The site on mannose-1-phosphate guanylyltransferase considered here poses a mixed chemical problem. An acidic helix leads into a loop rich in aromatic residues and prolines, followed by short strands joined by a tyrosine-bearing turn. A binder has to cover nonpolar surface while accommodating the charges and backbone groups beside it.

Target sequence: MSEEDDDAQLEEFPWVEPPVRMDYGYNVKLGRNVYVNSNSTWIDTCEISVGARTLIGPNCSFYSGIHPLDPNIRNGTRGPESGKPITIGEDCWIAGNCIILQGVTIGKGSTVGAGSVVTKDVPPYHCVVGNPARILRKIEVSDAGGDGGDGATVLAGEDTPAS

Starting design, a minibinder of 86 residues: GKVYNYSSSDLTEEERSKYDILVAIVSDATGKSNNDPKIDQLFMAIIILLREKPIDSPEVQEAIEQLAERVGMSVDLLKRIVRRVQ

In silico complex, binder last:
Amino acid sequence: MSEEDDDAQLEEFPWVEPPVRMDYGYNVKLGRNVYVNSNSTWIDTCEISVGARTLIGPNCSFYSGIHPLDPNIRNGTRGPESGKPITIGEDCWIAGNCIILQGVTIGKGSTVGAGSVVTKDVPPYHCVVGNPARILRKIEVSDAGGDGGDGATVLAGEDTPAS
Amino acid sequence: GKVYNYSSSDLTEEERSKYDILVAIVSDATGKSNNDPKIDQLFMAIIILLREKPIDSPEVQEAIEQLAERVGMSVDLLKRIVRRVQ
């Protein structure tokens, strides 16, 4: 593979800004063109997957592990640990200081507002915020030159707010 | 080639961060990860050797070449990833 092909491939790789901690590493699956800002924590007892082009802000934590609530079963470090997978879709934005709990699916195109604790699934193209996170609004998706007759005008220049 | 025998406890906190990043990126690209003990040793070796040796040194290059072979990645691509992690 040529040096130029390697460079192009590397630009599609996910990137994680240090510092970071992953319990296992091999259960964290980052899609192409994912960016994770600094100081993230990944408790990857079960798989944690992040779809392509998703942006994750600083200080986010992903807790796929779970312990029994009954303290007699939990038994400190000698008791069981299990988990439920976390699935974050493509084209999401997880803002800074968010916590994502075990078993959560965040649908494609959704935004999690800063400081949120996500305890339940987030439908696609929605903004959630708070602890526990609640739906704030549906996200309006702009046209990228599709049907309806004026796509050329929306393709000009810099990124703009949704139209 | 050279054989490595490092423990995860040999990594400093900062080095563990670089190790985690390297593992995640290579695993995404290749499907091969630190759950293979021989691959895991090569991940740790690269991070630890970089304490005192430049990336172009023979010692670091040998570790990069062995890892590239085992995960099925070009040496040049892996070297660029390692440089970016530094």

All structures and binding outcomes here are computed predictions, not laboratory measurements.

In the starting model, binder helix 1 lies along the target's aromatic loop and strands, while helix 4 meets the acidic helix and part of the same loop. Each design applies one or more swaps to the template, meaning the best design so far, and is compared with it. Swaps always refer to binder residues.

## Design 1: I21N and R80A

With I21N in helix 1 and R80A in helix 4, predicted affinity is lower. In the template, I21 rests against target V16, P18 and V20, while R80 lies against target L10 and forms salt bridges with E3 and D7. The variant cannot be placed reliably on the target, so its contacts are unknown. Lost nonpolar packing and lost charge pairing are both plausible causes, and the paired swaps do not separate them.

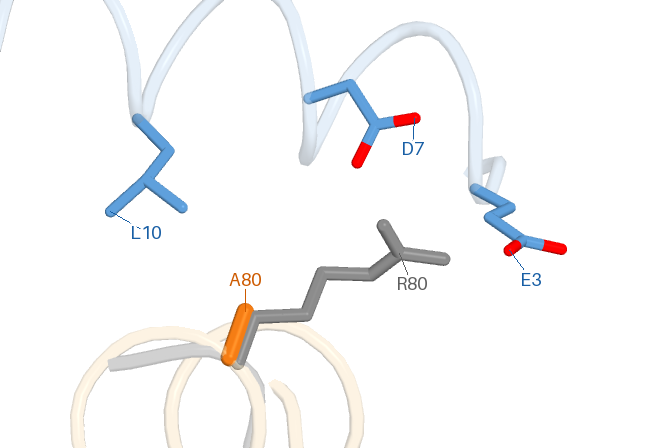
R80A, overlaid on the template's pose, with the old side chain in gray, the new one in orange and target E3, D7 and L10 in blue. Each close-up shows one of several predicted models, with close polar atoms joined by dashes; only those that persist from model to model count as bonds in the text.

## Design 2: R16L

R16L, in helix 1, gives a poorer predicted binder. The template's R16 lies against target R21, despite their shared positive charge, and hydrogen-bonds to the backbone of target M22. Leucine removes the repulsion, but its side chain cannot donate a hydrogen bond. No dependable pose emerges, so it is only an inference that arginine's contacts outweigh the cost of its charge.

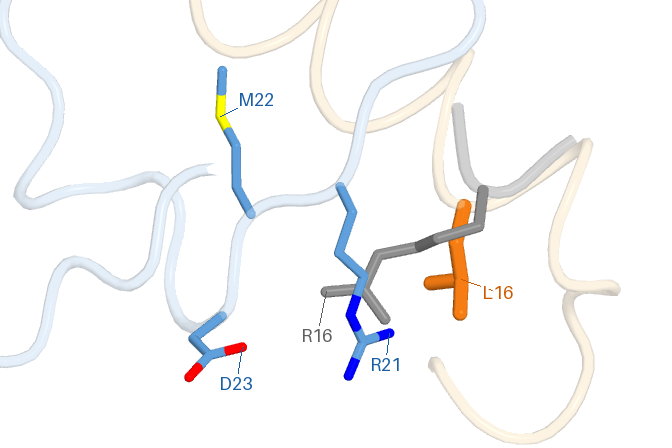
R16L beside target R21, M22 and D23.

## Design 3: I81R

The helix 4 swap I81R is predicted to bind more weakly. I81 sits against target L10 and F13, a nonpolar patch where the acidic helix gives way to the loop. Arginine probably brings charge onto a surface that cannot compensate for it, although the variant's geometry is too uncertain to show this.

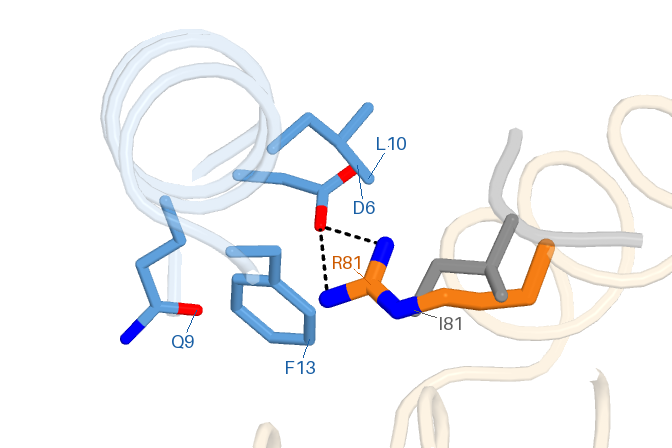
I81R with target D6, Q9, L10 and F13.

## Design 4: R16M

With R16M, the modelled interaction gets weaker. Methionine is long and flexible enough that it might follow arginine's path along target R21, but it cannot replace the hydrogen bond to the target M22 backbone. The complex is not modelled with confidence, though the outcome suggests that reach alone is insufficient here.

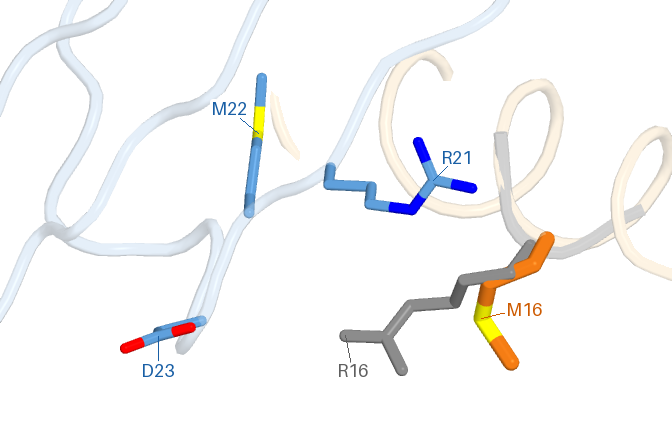
R16M near target R21, M22 and D23.

## Design 5: S33L

The modelled interface deteriorates with S33L, in the loop after helix 1. The template's serine only grazes target Y26, and the variant has no trustworthy placement, so the contacts do not explain the result. A small polar residue may simply suit this loop's shape or exposure better.

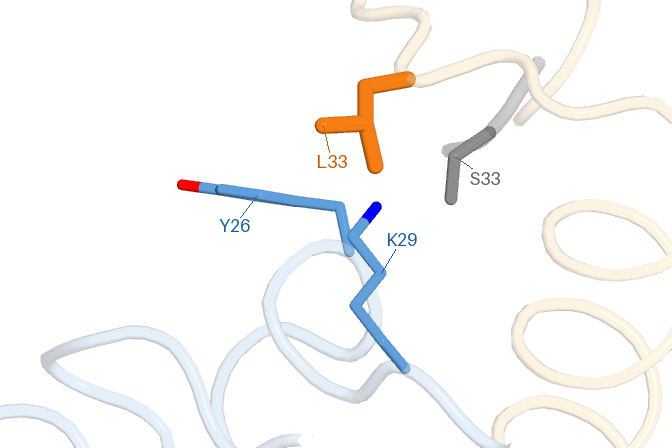
S33L, overlaid on the template's pose, with target Y26 and K29.

## Design 6: R16Y and N35I

Combining R16Y with the loop swap N35I lowers predicted affinity. The template uses R16 against target R21 and the M22 backbone, and N35 against target Y26. Tyrosine can donate a hydrogen bond, but from a rigid ring, while isoleucine makes the loop less polar. Without a reliable pose or a design testing either swap alone, the loss cannot be assigned to one of them.

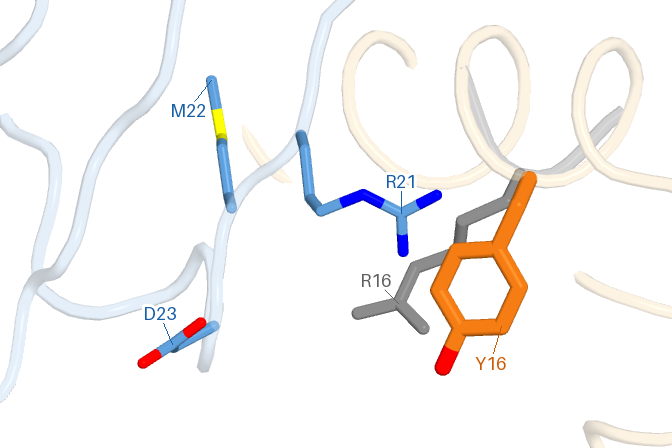
R16Y alongside target R21, M22 and D23.

## Design 7: D28I

D28I, near the end of helix 1, yields a poorer predicted binder. D28 touches target L30, so a nonpolar replacement might seem a natural match. How isoleucine would sit remains unresolved, but removing the charge and adding hydrocarbon is evidently not enough at this position.

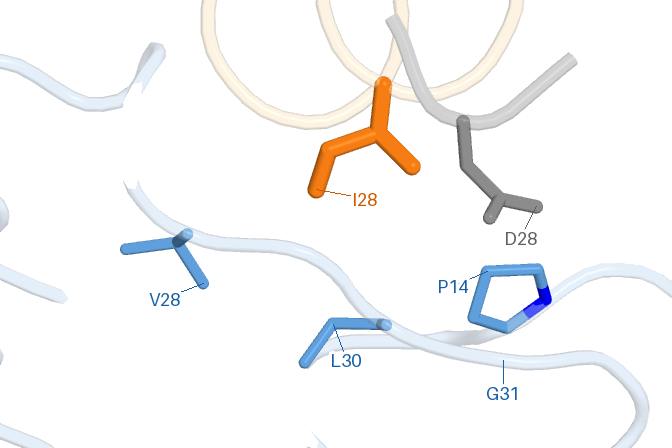
D28I among target P14, V28, L30 and G31.

## Design 8: L77A

After L77A in helix 4, the modelled interaction is weaker. L77 lies across target D6, Q9 and L10 on one face of the acidic helix. Alanine is probably too short to maintain this packing between helices, though the variant settles into no clear binding arrangement.

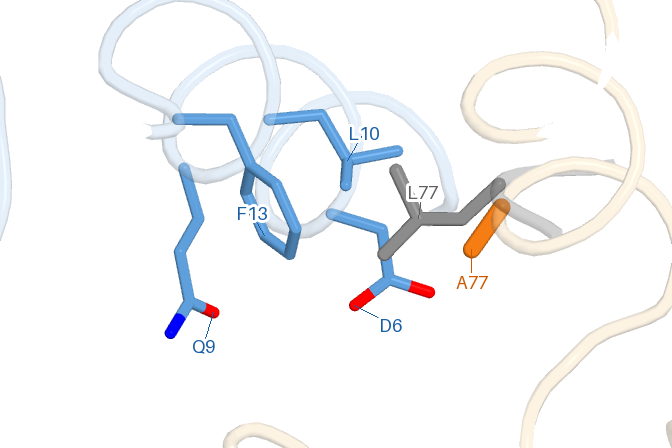
L77A with target D6, Q9, L10 and F13.

## Design 9: R16S

The design carrying R16S is predicted to bind more weakly. Its pose is uncertain, but serine, although able to hydrogen-bond, is probably too short to reach the target M22 backbone or cover R21. Taken with the leucine, methionine and tyrosine variants, this suggests that binder position 16 benefits from arginine's combination of length, flexibility and hydrogen-bond donors.

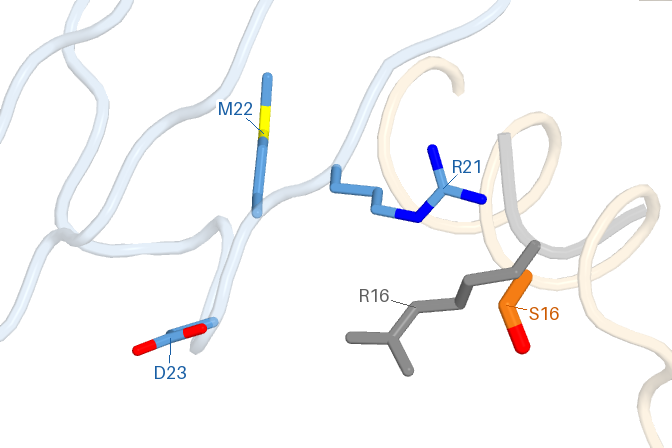
R16S next to target R21, M22 and D23.

## Design 10: R80W

For R80W, predicted affinity is lower, and the starting design remains the template. Tryptophan could in principle cover target L10, but it cannot reproduce arginine's salt bridges to target E3 and D7. Its actual contacts cannot be read from the model. Loss of charge pairing would fit both this result and the design containing R80A.

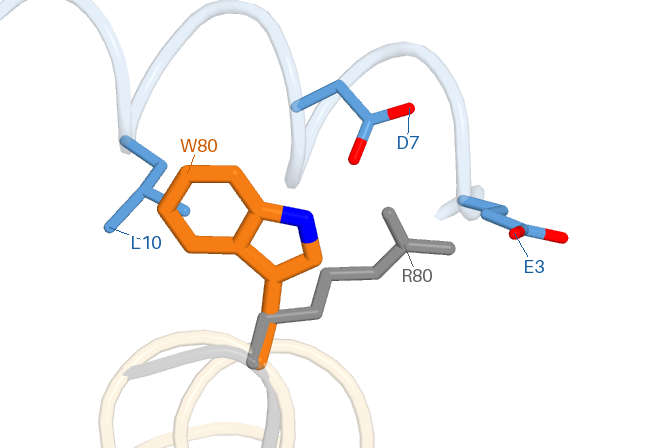
R80W, overlaid on the template's pose, with target E3, D7 and L10.

## Design 11: D28T

With D28T, the modelled interface improves greatly, and this design becomes the template. Where aspartate only touches target L30, threonine hydrogen-bonds to that residue's backbone and rests against target P14. Nearby, binder S33 now packs against target Y26 and binder N34 bonds to the Y26 backbone, while binder S17 loses contact with target P19.

Threonine and isoleucine are both uncharged and branched close to the backbone, yet their outcomes are opposite. The likely distinction is threonine's hydroxyl, perhaps helped by its smaller size, at a spot offering both a backbone partner and a proline ring.

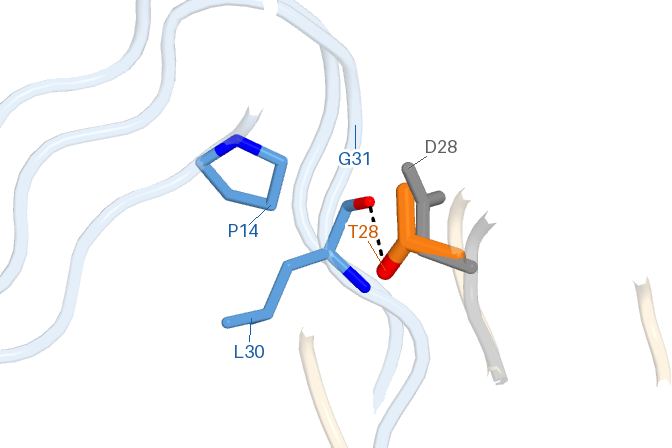
D28T with target P14, L30 and G31.

## Design 12: I21W

I21W makes a far poorer predicted binder. In the current template, I21 nestles among target W15, V16, P18 and V20. Tryptophan keeps the position largely nonpolar, but its fused rings may be the wrong size or shape for this surface. No credible pose is available to confirm a clash.

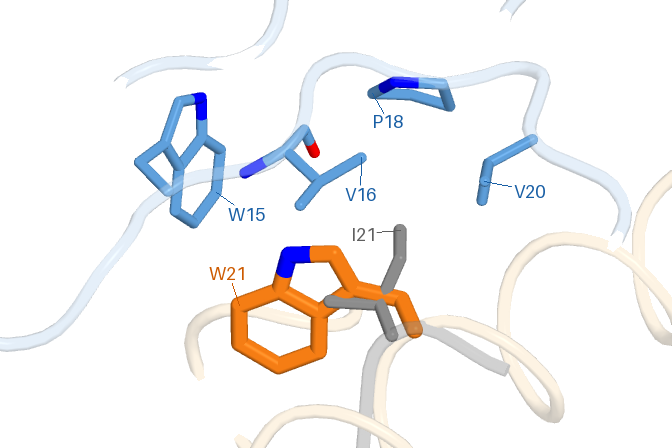
I21W among target W15, V16, P18 and V20.

## Design 13: D40L

The helix 2 swap D40L is predicted to bind more tightly and is carried forward with D28T. D40 has no persistent contact with the target, whereas L40 lies against target Y26. Binder V23 and S27 also come into contact with Y26, and binder A24 reaches target V28.

In exchange, binder I21 and I25 lose their contacts with target W15, and R16 loses a hydrogen bond to the target D23 backbone that the previous template has. Leucine plausibly helps by giving the tyrosine ring a nonpolar neighbour in place of a carboxylate that prefers water.

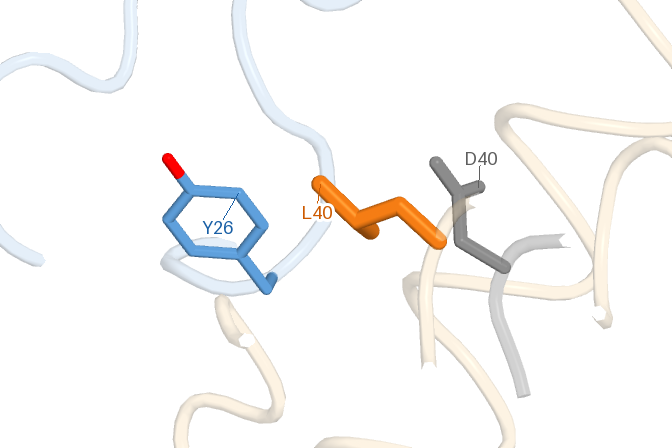
D40L beside target Y26.

## Design 14: I21D

With I21D, predicted affinity is far lower. The template's isoleucine covers target V16, P18 and V20, whose side chains offer nothing to stabilize a negative charge. The variant's binding mode is undetermined, but lost packing and the cost of stripping water from aspartate are likely causes. The earlier design containing I21N is consistent with this reading.

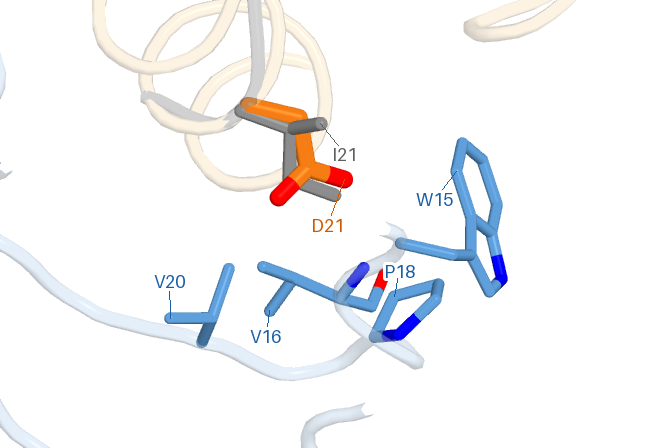
I21D, overlaid on the template's pose, with target W15, V16, P18 and V20.

## Design 15: S8K and I21Y

When S8K and I21Y are made together, the modelled interaction gets stronger, and both swaps join the template. S8, in the loop before helix 1, has no stable target contact, while the longer K8 hydrogen-bonds to the backbone of target D23. Y21 keeps isoleucine's contact with target V16, trades P18 and V20 for W15, and hydrogen-bonds to the P14 backbone. Binder I25 also gains contact with target P14.

Tyrosine's single ring and terminal hydroxyl may suit this loop in a way that tryptophan and the short polar residues do not. Neither swap is tested alone, however, so the gain belongs to the pair.

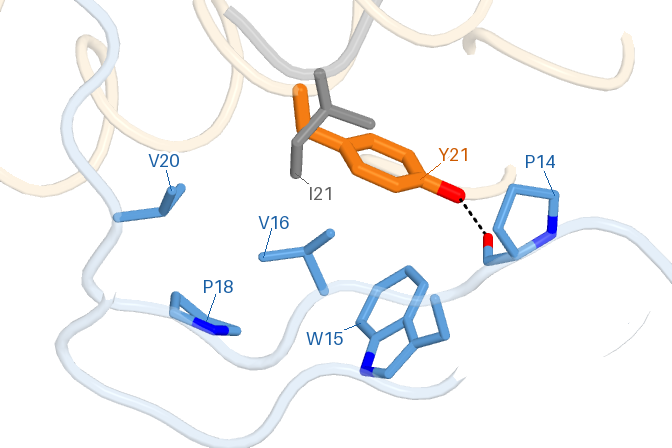
I21Y with target P14, W15, V16, P18 and V20.

## The resulting binder

Design 15 is the best overall. It carries S8K, I21Y, D28T and D40L, and its predicted affinity is far higher than that of the starting design, with a confidently modelled interface.

Final sequence: GKVYNYSKSDLTEEERSKYDYLVAIVSTATGKSNNDPKILQLFMAIIILLREKPIDSPEVQEAIEQLAERVGMSVDLLKRIVRRVQ

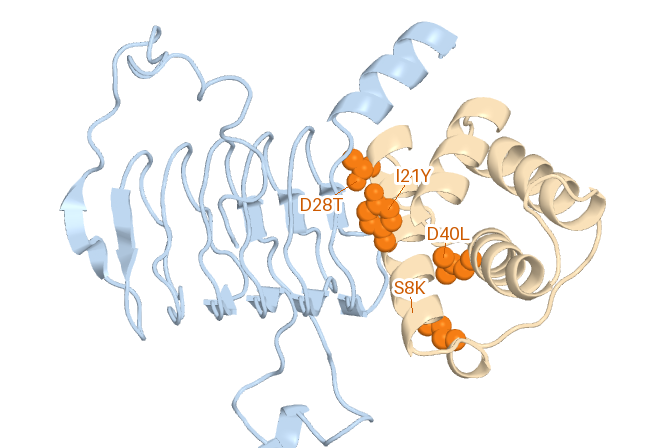
The whole final complex, with the target in pale blue, the binder in pale orange and the side chains that differ from the start as orange spheres.

## What the target wants

The predictions favor a helix 1 that combines nonpolar packing with hydrogen bonds to the target's backbone. Binder R16 and D20 bond to target M22, S17 to target V20, and T28 to target L30. Position 28 does best with small, hydroxyl-bearing threonine, and position 16 with arginine, even beside target R21, which pairs with binder E13 in the final model. Position 21 needs nonpolar surface of suitable shape, supplied by isoleucine or, in the company of K8, tyrosine.

Around target Y26, the models favor leucine at binder position 40, supported by V23, S27 and N35. On helix 4, they favor substantial aliphatic residues at 77 and 81, facing target L10 and F13, and arginine at 80 to pair with target D7.

Swaps to avoid, on these predictions, are aspartate or tryptophan at 21, isoleucine at 28, leucine at 33, alanine at 77, arginine at 81, and uncharged replacements for R16 or R80. Added hydrophobicity is no general remedy: it is favored beside target Y26 at position 40, but not where it displaces an arginine that makes a hydrogen bond or salt bridge.